# Tuning an antibody Fv against a bacterial acetyltransferase

The starting design is an antibody Fv modelled against a RimJ/RimL family protein N-acetyltransferase from Arcanobacterium phocae.

Target: MVFVRKFVQADAPAILAAFHSDPDMKRQGNVSTLEEARRYIRQFTDSDSMDAWVVDCDGRAVGLVGVSFDRENRNGWFFYWMSAEYRGRGWTSIAARTIANWALSEGGMERLELGYRVNNPQSAFVAHAAGFIREGLERSKFFSKWSAYRC

Starting design: VH: EVQLVESGGGLVKPGGSLRLSCAASGFTFSNYRMHWVRQTPEKRLEWVATINRRRGRTYFPDSVKGRFTISRDNAKNSLYLQMNSLRAEDTAVYYCAREGRGRFGGPSGHMDVWGQGTTVTVSS VL: DIVMTQTPLSLSVTPGQPASISCKSSQRLVFMEFITLLNWYLQKPGQSPQLLIYYASKRASGVPDRFSGSGSGTDFTLKISRVEAEDVGVYYCMQNLFGTITFGGGTKVEIK

Backbone model:
């Protein structure tokens, strides 16, 4: 069974495994040891400017969806990742849409933005499925920008 | 204009206590995480304390943990640092600083507005 | 603690010439793609520190485009394409990964 939930410290071994699942996971954080995985979790659980949810598959944290809030401007920076062996199953898209809808309603945001490197069709697919619209390309940073708005 | 103004510095004996204040203006104070950073006589910058935007979690390096307390009064747009059991190595210029907005409000941690500083001297 | 090491300790630059300051961290500072928690500050003589660069490469509001930040992982560079008299002071790098904050030791920039 797959659903979204908040982090717990017991997720640290699964987070470490996710960061070791593909060399590209280095782009999502600095997690090479169990202690670094615990610190990774604490940076979300201790924050009052970010929220993050894990994608839980049968009790294991296999992915993440999160929002960094600019409450003064009611804008959120949206981000997500999935452990390599669990990609391509539509789980990231479902989780991302759920959290984006929450952020634009009860989460109090009027706008969400996300970005990723060009040539990342998985991230593009997730962004589209979550209700984001592509707005531009920052050529000097190889960056694709997407936005979603409160209805 | 966004502004932070520190006060309460002075000369104090080792083992003494001192309370610093920081008055904020020109922005919605309650929306921002706030920091204290000190600059030693050797010109090193050292982080001293952080407080989340609501009365809530506070964070300290080991060097001051248990001796210093950070607090805020959002109704008065004020940030405070209570320093107890002061030591000679606490001698510094103390700055209050506002955590800037990162990409959409966090995870930033950078300090986009600094006060002018207030000097604390701990000496016999 | 994440240790931040700046080089050089001081730098004398002819006006109009480029300057380059290195900052090395004891750990990678990546938070997520496009967000690296490395910042640069300038403290001009007699002034408080002021933010120049955040996220390793993003200029703060009002900072001239002659300032640029680069780097990833553990190795970071601040460049000034043409040093002006107003750029003298001490430059500090700073990291804030994992909710703790540490500064580099500073690099003094002077005009010769």
């Amino acid at each position: 069974m797959v659903f979204v939930r908040k982090f717990v410290q017991a997720d640290a071994p699964a987070i470490l495994a996710a960061f070791h699942s593909d060399p590209d996971m280095k782009r999502q954080g600095n997690v090479s040891t169990l202690e670094e995985a615990r610190r990774y979790i604490r940076q979300f659980t201790d924050s009052d400017s970010m929220d993050a949810w894990v994608v839980d598959c049968d009790g294991r944290a296999v992915g993440l969806v999160g929002v960094s809030f600019d409450r003064e401007n009611r804008n959120g920076w949206f981000f997500y990742w999935m452990s390599a062996e669990y990609r391509g199953r539509g789980w990231t898209s479902i989780a991302a849409r759920t959290i984006a809808n929450w952020a634009l309603s009860e989460g109090g945001m009027e706008r969400l933005e996300l970005g990723y490197r060009v040539n990342n069709p998985q991230s593009a697919f997730v962004a589209h499925a979550a209700g984001f619209i592509r707005e531009g390309l920052e050529r000097s940073k190889f960056f694709s920008k997407w936005s979603a708005y409160r209805c | 204009e966004v502004q932070l103004v520190e006060s309460g510095g002075g000369l104090v004996k080792p083992g003494g206590s001192l309370r610093l204040s920081c008055a904020a203006s020109g922005f919605t104070f309650s929306n921002y995480r706030m920091h204290w950073v000190r600059q030693t006589p050797e010109k090193r910058l050292e982080w001293v304390a952080t407080i989340n935007r609501r009365r809530g979690r506070t964070y300290f390096p080991d060097s001051v943990k248990g001796r210093f307390t950070i607090s805020r009064d959002n109704a008065k747009n004020s940030l405070y640092l209570q320093m107890n059991s002061l030591r000679a190595e606490d001698t510094a210029v103390y700055y209050c600083a506002r955590e800037g907005r990162g990409r959409f409000g966090g995870p930033s941690g950078h300090m986009d507005v600094w006060g002018q500083g207030t000097t604390v001297t701990v000496s016999s | 603690d994440i240790v931040m090491t700046q080089t050089p300790l001081s730098l004398s630059v002819t006006p109009g010439q480029p300057a380059s300051i290195s900052c090395k961290s004891s750990q990678r500072l990546v938070f997520m793609e496009f967000i690296t928690l490395l910042n640069w500050y300038l403290q001009k003589p007699g002034q408080s520190p002021q933010l120049l660069i955040y996220y390793a490469s993003k200029r703060a509001s009002g900072v001239p485009d002659r300032f640029s930040g680069s780097g990833s992982g553990t190795d970071f560079t601040l460049k000034i394409s043409r040093v002006e008299a107003e750029d003298v002071g001490v430059y500090y790098c700073m990291q804030n990964l994992f909710g703790t904050i540490t500064f580099g030791g500073g690099t003094k920039v002077e005009i010769k």

Every structure here, like every gain, loss or tie, is a computed estimate rather than a measurement. Antibody residues are marked heavy or light and numbered sequentially along each chain.

CDR-H2 sits on the target loop carrying D46 and D48, while CDR-H1 reaches target E72. CDR-H3 pairs heavy R101 with target D70 and E72 and lays heavy F104 against target W77. CDR-L1 runs alongside target K26 to N30 and brings hydrophobic side chains to target F44, F79 and Y116. CDR-L3 meets the helix bearing target R39 and Y40.

Each round mutates the template, meaning the best design so far, and is judged against it.

## Round 1: heavy G105P/light F34W

Heavy G105 in CDR-H3 only grazes target S49, F69 and D70, while light F34 in CDR-L1 rests against target Y116 and F143.

The modelled interaction gets weaker, and the template stays. No reliable placement emerges, so contacts cannot explain the loss. Proline may restrict the loop, or tryptophan may be too bulky.

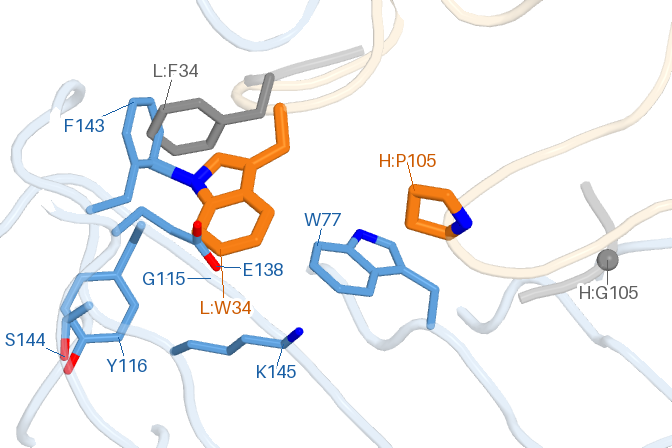
Light F34W and heavy G105P near target W77, Y116 and F143, with old side chains gray, new ones orange and target residues blue. Only one of the repeated predictions is pictured each time, with dashes for its possible hydrogen bonds; the text goes by what most predictions agree on, which may be fewer bonds.

## Round 2: heavy N52R/Y59H

Both CDR-H2 residues hydrogen-bond to the backbone of target D46. Heavy N52 also leans on target D48, and heavy Y59 on target D46.

The predicted effect is negative, so the pair is dropped. The new arrangement is uncertain, though arginine may be too long to reproduce asparagine's close backbone bond.

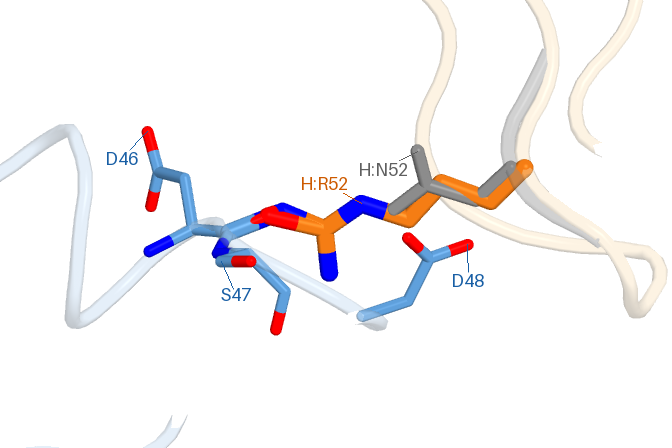
Heavy N52R beside target D46, S47 and D48.

## Round 3: heavy R103E/light V30L

Heavy R103 in CDR-H3 lies against target W77. Light V30 in CDR-L1 skims target K26, R27, G29 and N30.

Together the mutations weaken the modelled interaction, and neither is kept. Without a dependable structure, one guess is that glutamate is unwelcome in a loop facing acidic target D70, E72 and E113.

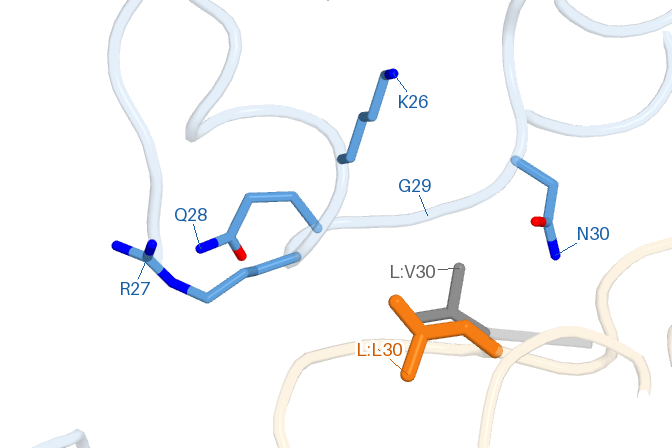
Light V30L alongside target K26 to N30.

## Round 4: light E33P/F34N

In CDR-L1, light E33 holds target R27 through a salt bridge and a backbone hydrogen bond, and touches target R117. Light F34 contacts target Y116 and F143.

The template stays because the predicted effect is negative. The complex is too uncertain to inspect, but proline lacks both the charge and a backbone NH, and asparagine gives up the aromatic surface. Either could matter.

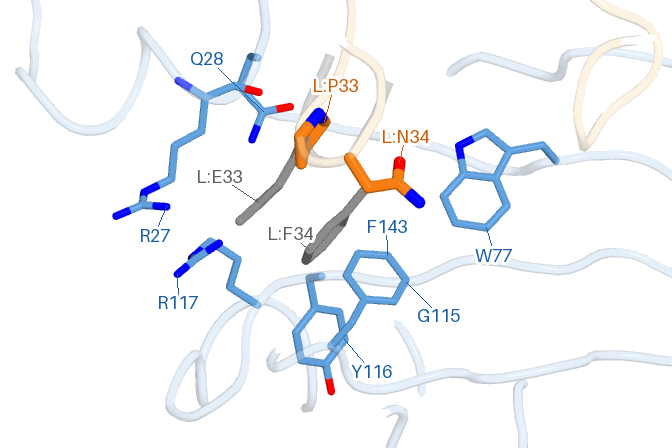
Light E33P/F34N with target R27, Y116, R117 and F143.

## Round 5: heavy P107F/light M32L

Heavy P107 in CDR-H3 touches target M50, and light M32 in CDR-L1 sits against target W77 and F79.

The modelled interaction gets stronger, and both mutations enter the template. Heavy F107 keeps target M50, adds target S68 and F79, and hydrogen-bonds to that serine through its backbone. Light L32 retains target F79, while heavy R103 gains a salt bridge to target E138. The phenyl ring plausibly covers this hydrophobic patch better than proline, although the two mutations cannot be credited separately.

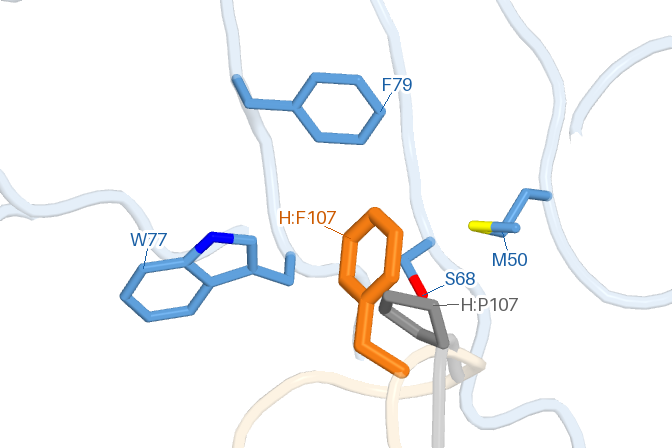
Heavy P107F among target M50, S68, W77 and F79.

## Round 6: heavy N31D/Y32D

In CDR-H1, heavy N31 brushes target E72 and heavy Y32 hydrogen-bonds to it.

Here the predicted effect is strongly negative, and the pair is discarded. No trustworthy geometry is available, but two aspartates would probably repel the glutamate, besides removing the tyrosine that bonds to it.

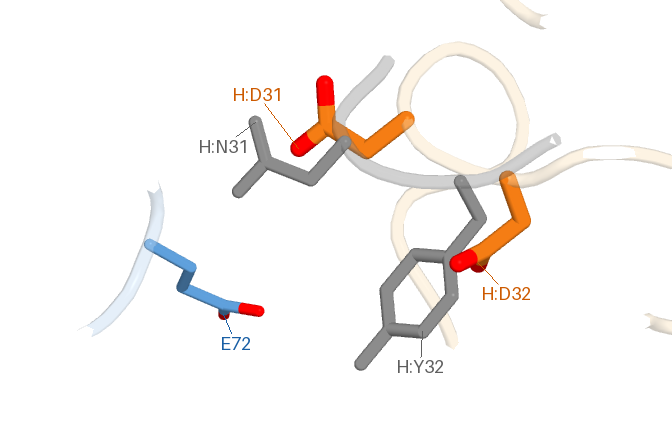
Heavy N31D/Y32D next to target E72.

## Round 7: light V30Q/G99F

Light V30 has only glancing contact with the target stretch from K26 to N30. Light G99 in CDR-L3 has no lasting partner.

The predicted effect is positive, making this the new template. Light Q30 settles against target R27 and G29, with a backbone hydrogen bond to target N30. Light F99 covers target Q43 and D46, though heavy Y59 loses its hold on that aspartate. Both underused positions now engage the target, which likely outweighs the losses.

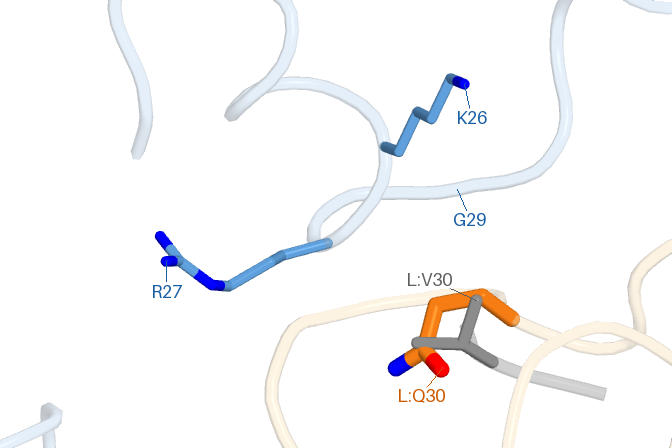
Light V30Q by target K26, R27 and G29.

## Round 8: heavy G106H

Heavy G106 in CDR-H3 uses its backbone to hydrogen-bond with target strand residues S68 and F69.

With histidine the modelled interaction is weaker, so glycine remains. Heavy H106 touches target S49 and bonds to the backbone of target F69 through its side chain, but glycine's backbone bonds disappear, as does the bond from heavy F107 to target S68. A side chain here probably stops the loop from lying close along the strand.

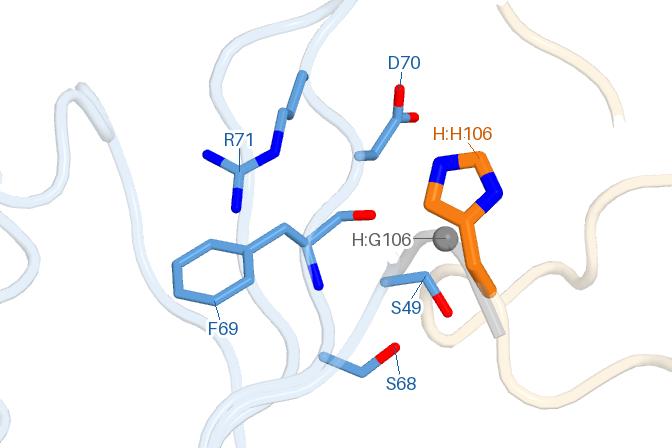
Heavy G106H with target S49, S68 and F69.

## Round 9: light F31Q

Light F31 in CDR-L1 nestles among target Y40, Q43, F44 and M50.

The predicted effect is roughly neutral, and the template keeps phenylalanine. Light Q31 trades the packing for a hydrogen bond to target Q43. Meanwhile, heavy R103 gains salt bridges to target E113 and E138, and CDR-H3 loses some backbone bonds. These shifts may cancel, so a well-packed residue is not necessarily indispensable.

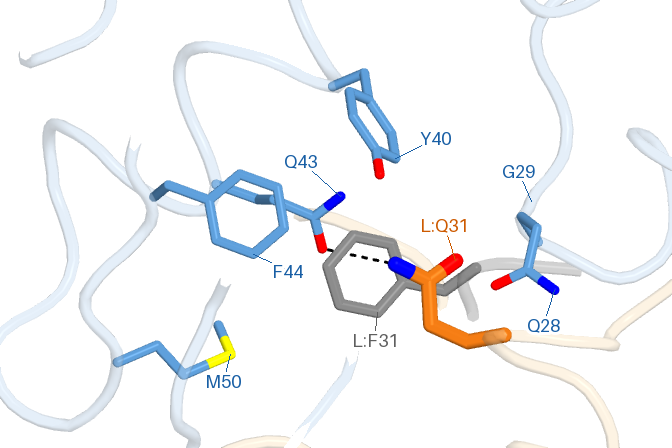
Light F31Q amid target Y40, Q43, F44 and M50.

## Round 10: light L32Y/F34S

Light L32 contacts target F44 and F79, and light F34 now lies along target G115, Y116 and R117.

The modelled interaction becomes much weaker, and neither mutation is retained. Light Y32 keeps target F79 but meets target Q28 in place of F44. Light S34 scarcely reaches target F143, and light E33 loses a salt bridge to target R117. Serine likely leaves the strand uncovered, while tyrosine may fit poorly in leucine's space.

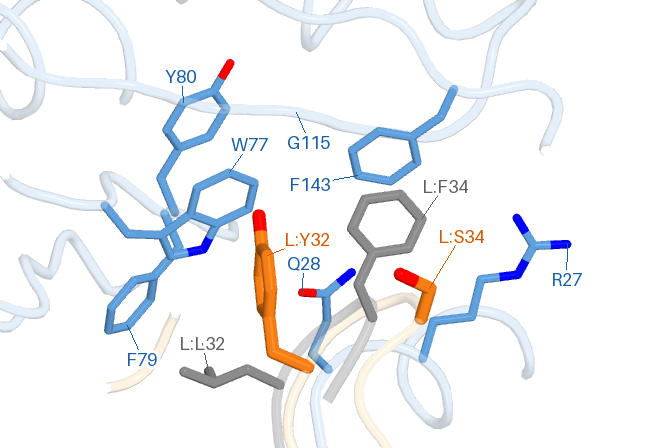
Light L32Y/F34S near target Q28, F79, G115 and F143.

## Round 11: light Q30L/F98E

Light Q30 touches target R27 and G29 and shares a backbone bond with target N30. Light F98 in CDR-L3 rests on target R39.

This pair has a negative predicted effect and is set aside. Light E98 forms a salt bridge with target R39, but light L30 keeps only target R27, and neighbouring CDR-L1 residues lose target Y40 and F44. The new charge pair apparently fails to repay those losses.

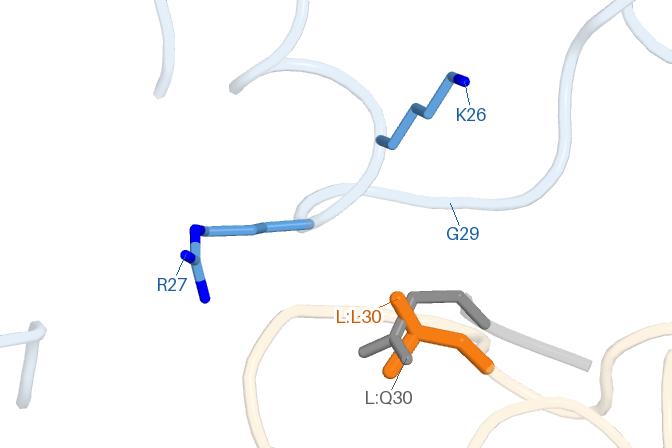
Light Q30L beside target K26, R27 and G29.

## Round 12: heavy N52V/light L32N

Heavy N52 bonds to the backbone of target D46 and touches target D48. Light L32 lies against target F44 and F79.

A far weaker modelled interaction results, leaving the template unchanged. The new contacts cannot be read reliably. Both swaps may mismatch their surroundings, since valine's side chain cannot hydrogen-bond and asparagine brings a polar group to an aromatic patch.

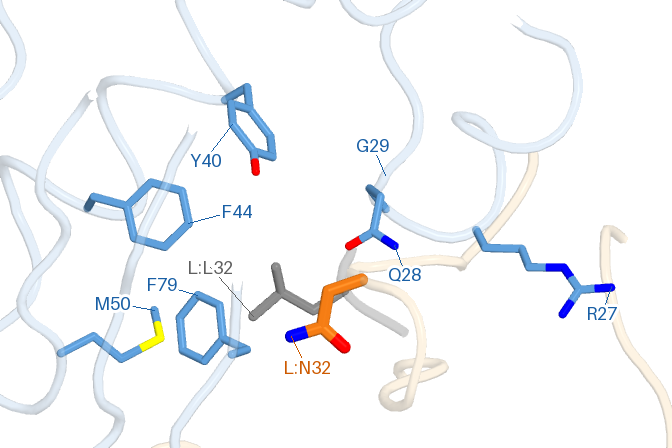
Light L32N with target Y40, F44, M50 and F79.

## Round 13: heavy N31Y

Heavy N31 in CDR-H1 makes only marginal contact with target E72.

Tyrosine strengthens the modelled interaction and joins the template. Its ring lies against target R71 and E72. Heavy T28 gains a hydrogen bond to target E72, while heavy R53 picks up target R71 and loses a salt bridge to target D48. This lone mutation earns the credit, probably because a broad, uncharged ring can cover both long, charged side chains.

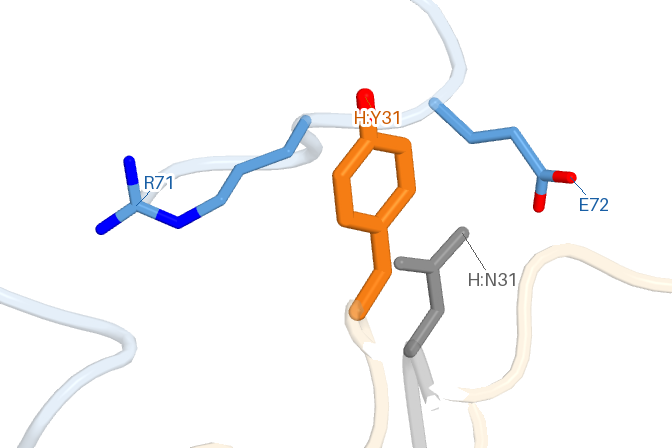
Heavy N31Y next to target R71 and E72.

## Round 14: heavy R55D/light Q30L

Heavy R55 in CDR-H2 has no persistent target contact. Light Q30 still engages target R27, G29 and N30.

The predicted effect is negative, and the template stands. Heavy D55 just grazes target D48, which may repel it. Light L30 keeps its packing but lacks the backbone bond to target N30, as in round 11. Leucine at light position 30 accompanies a predicted loss whenever it appears, though it is never tested alone.

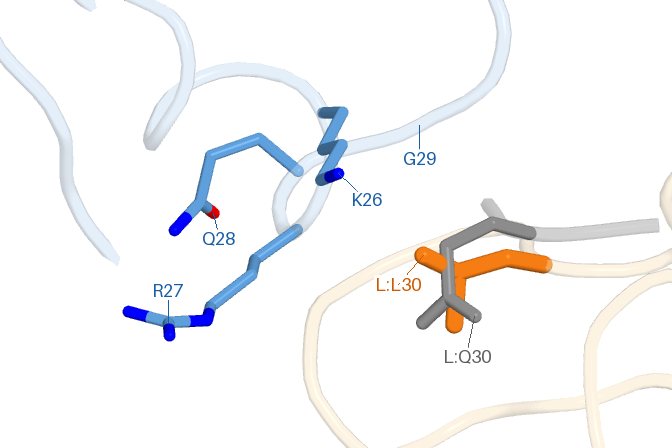
Light Q30L alongside target K26 to G29.

## The final design and what the target wants

The best design comes from round 13 and carries heavy N31Y/P107F and light V30Q/M32L/G99F. Its modelled interaction is much stronger than that of the starting design, and its interface is predicted with confidence.

Final design: VH: EVQLVESGGGLVKPGGSLRLSCAASGFTFSYYRMHWVRQTPEKRLEWVATINRRRGRTYFPDSVKGRFTISRDNAKNSLYLQMNSLRAEDTAVYYCAREGRGRFGGFSGHMDVWGQGTTVTVSS VL: DIVMTQTPLSLSVTPGQPASISCKSSQRLQFLEFITLLNWYLQKPGQSPQLLIYYASKRASGVPDRFSGSGSGTDFTLKISRVEAEDVGVYYCMQNLFFTITFGGGTKVEIK

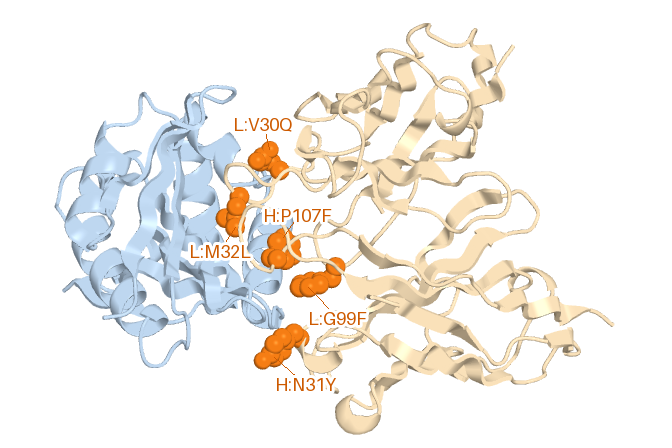
The whole final complex, with the target pale blue, the antibody pale orange and side chains that differ from the start as orange spheres.

The predictions favor aromatic rings where small residues leave the target uncovered. The clearest case is heavy Y31 on target R71 and E72. Heavy F107 on target M50 and light F99 on target Q43 and D46 fit the pattern, although each arrives with a partner mutation.

In CDR-L1, paired changes point to glutamine at position 30, leucine at 32 against target F44 and F79, and phenylalanine at 34 along target G115 to R117. Light position 31 tolerates either phenylalanine or glutamine. The favored design also keeps heavy G106 close to the target strand, heavy Y32 and N52 as hydrogen-bond partners, and heavy R57 and R101 opposite target D46 and D70.

The predictions argue against bulk at heavy 106. Less directly, they disfavor proline at heavy 105 or light 33, leucine at light 30, replacing light F34, and adding acidic residues to the heavy loops that face this target's aspartates and glutamates.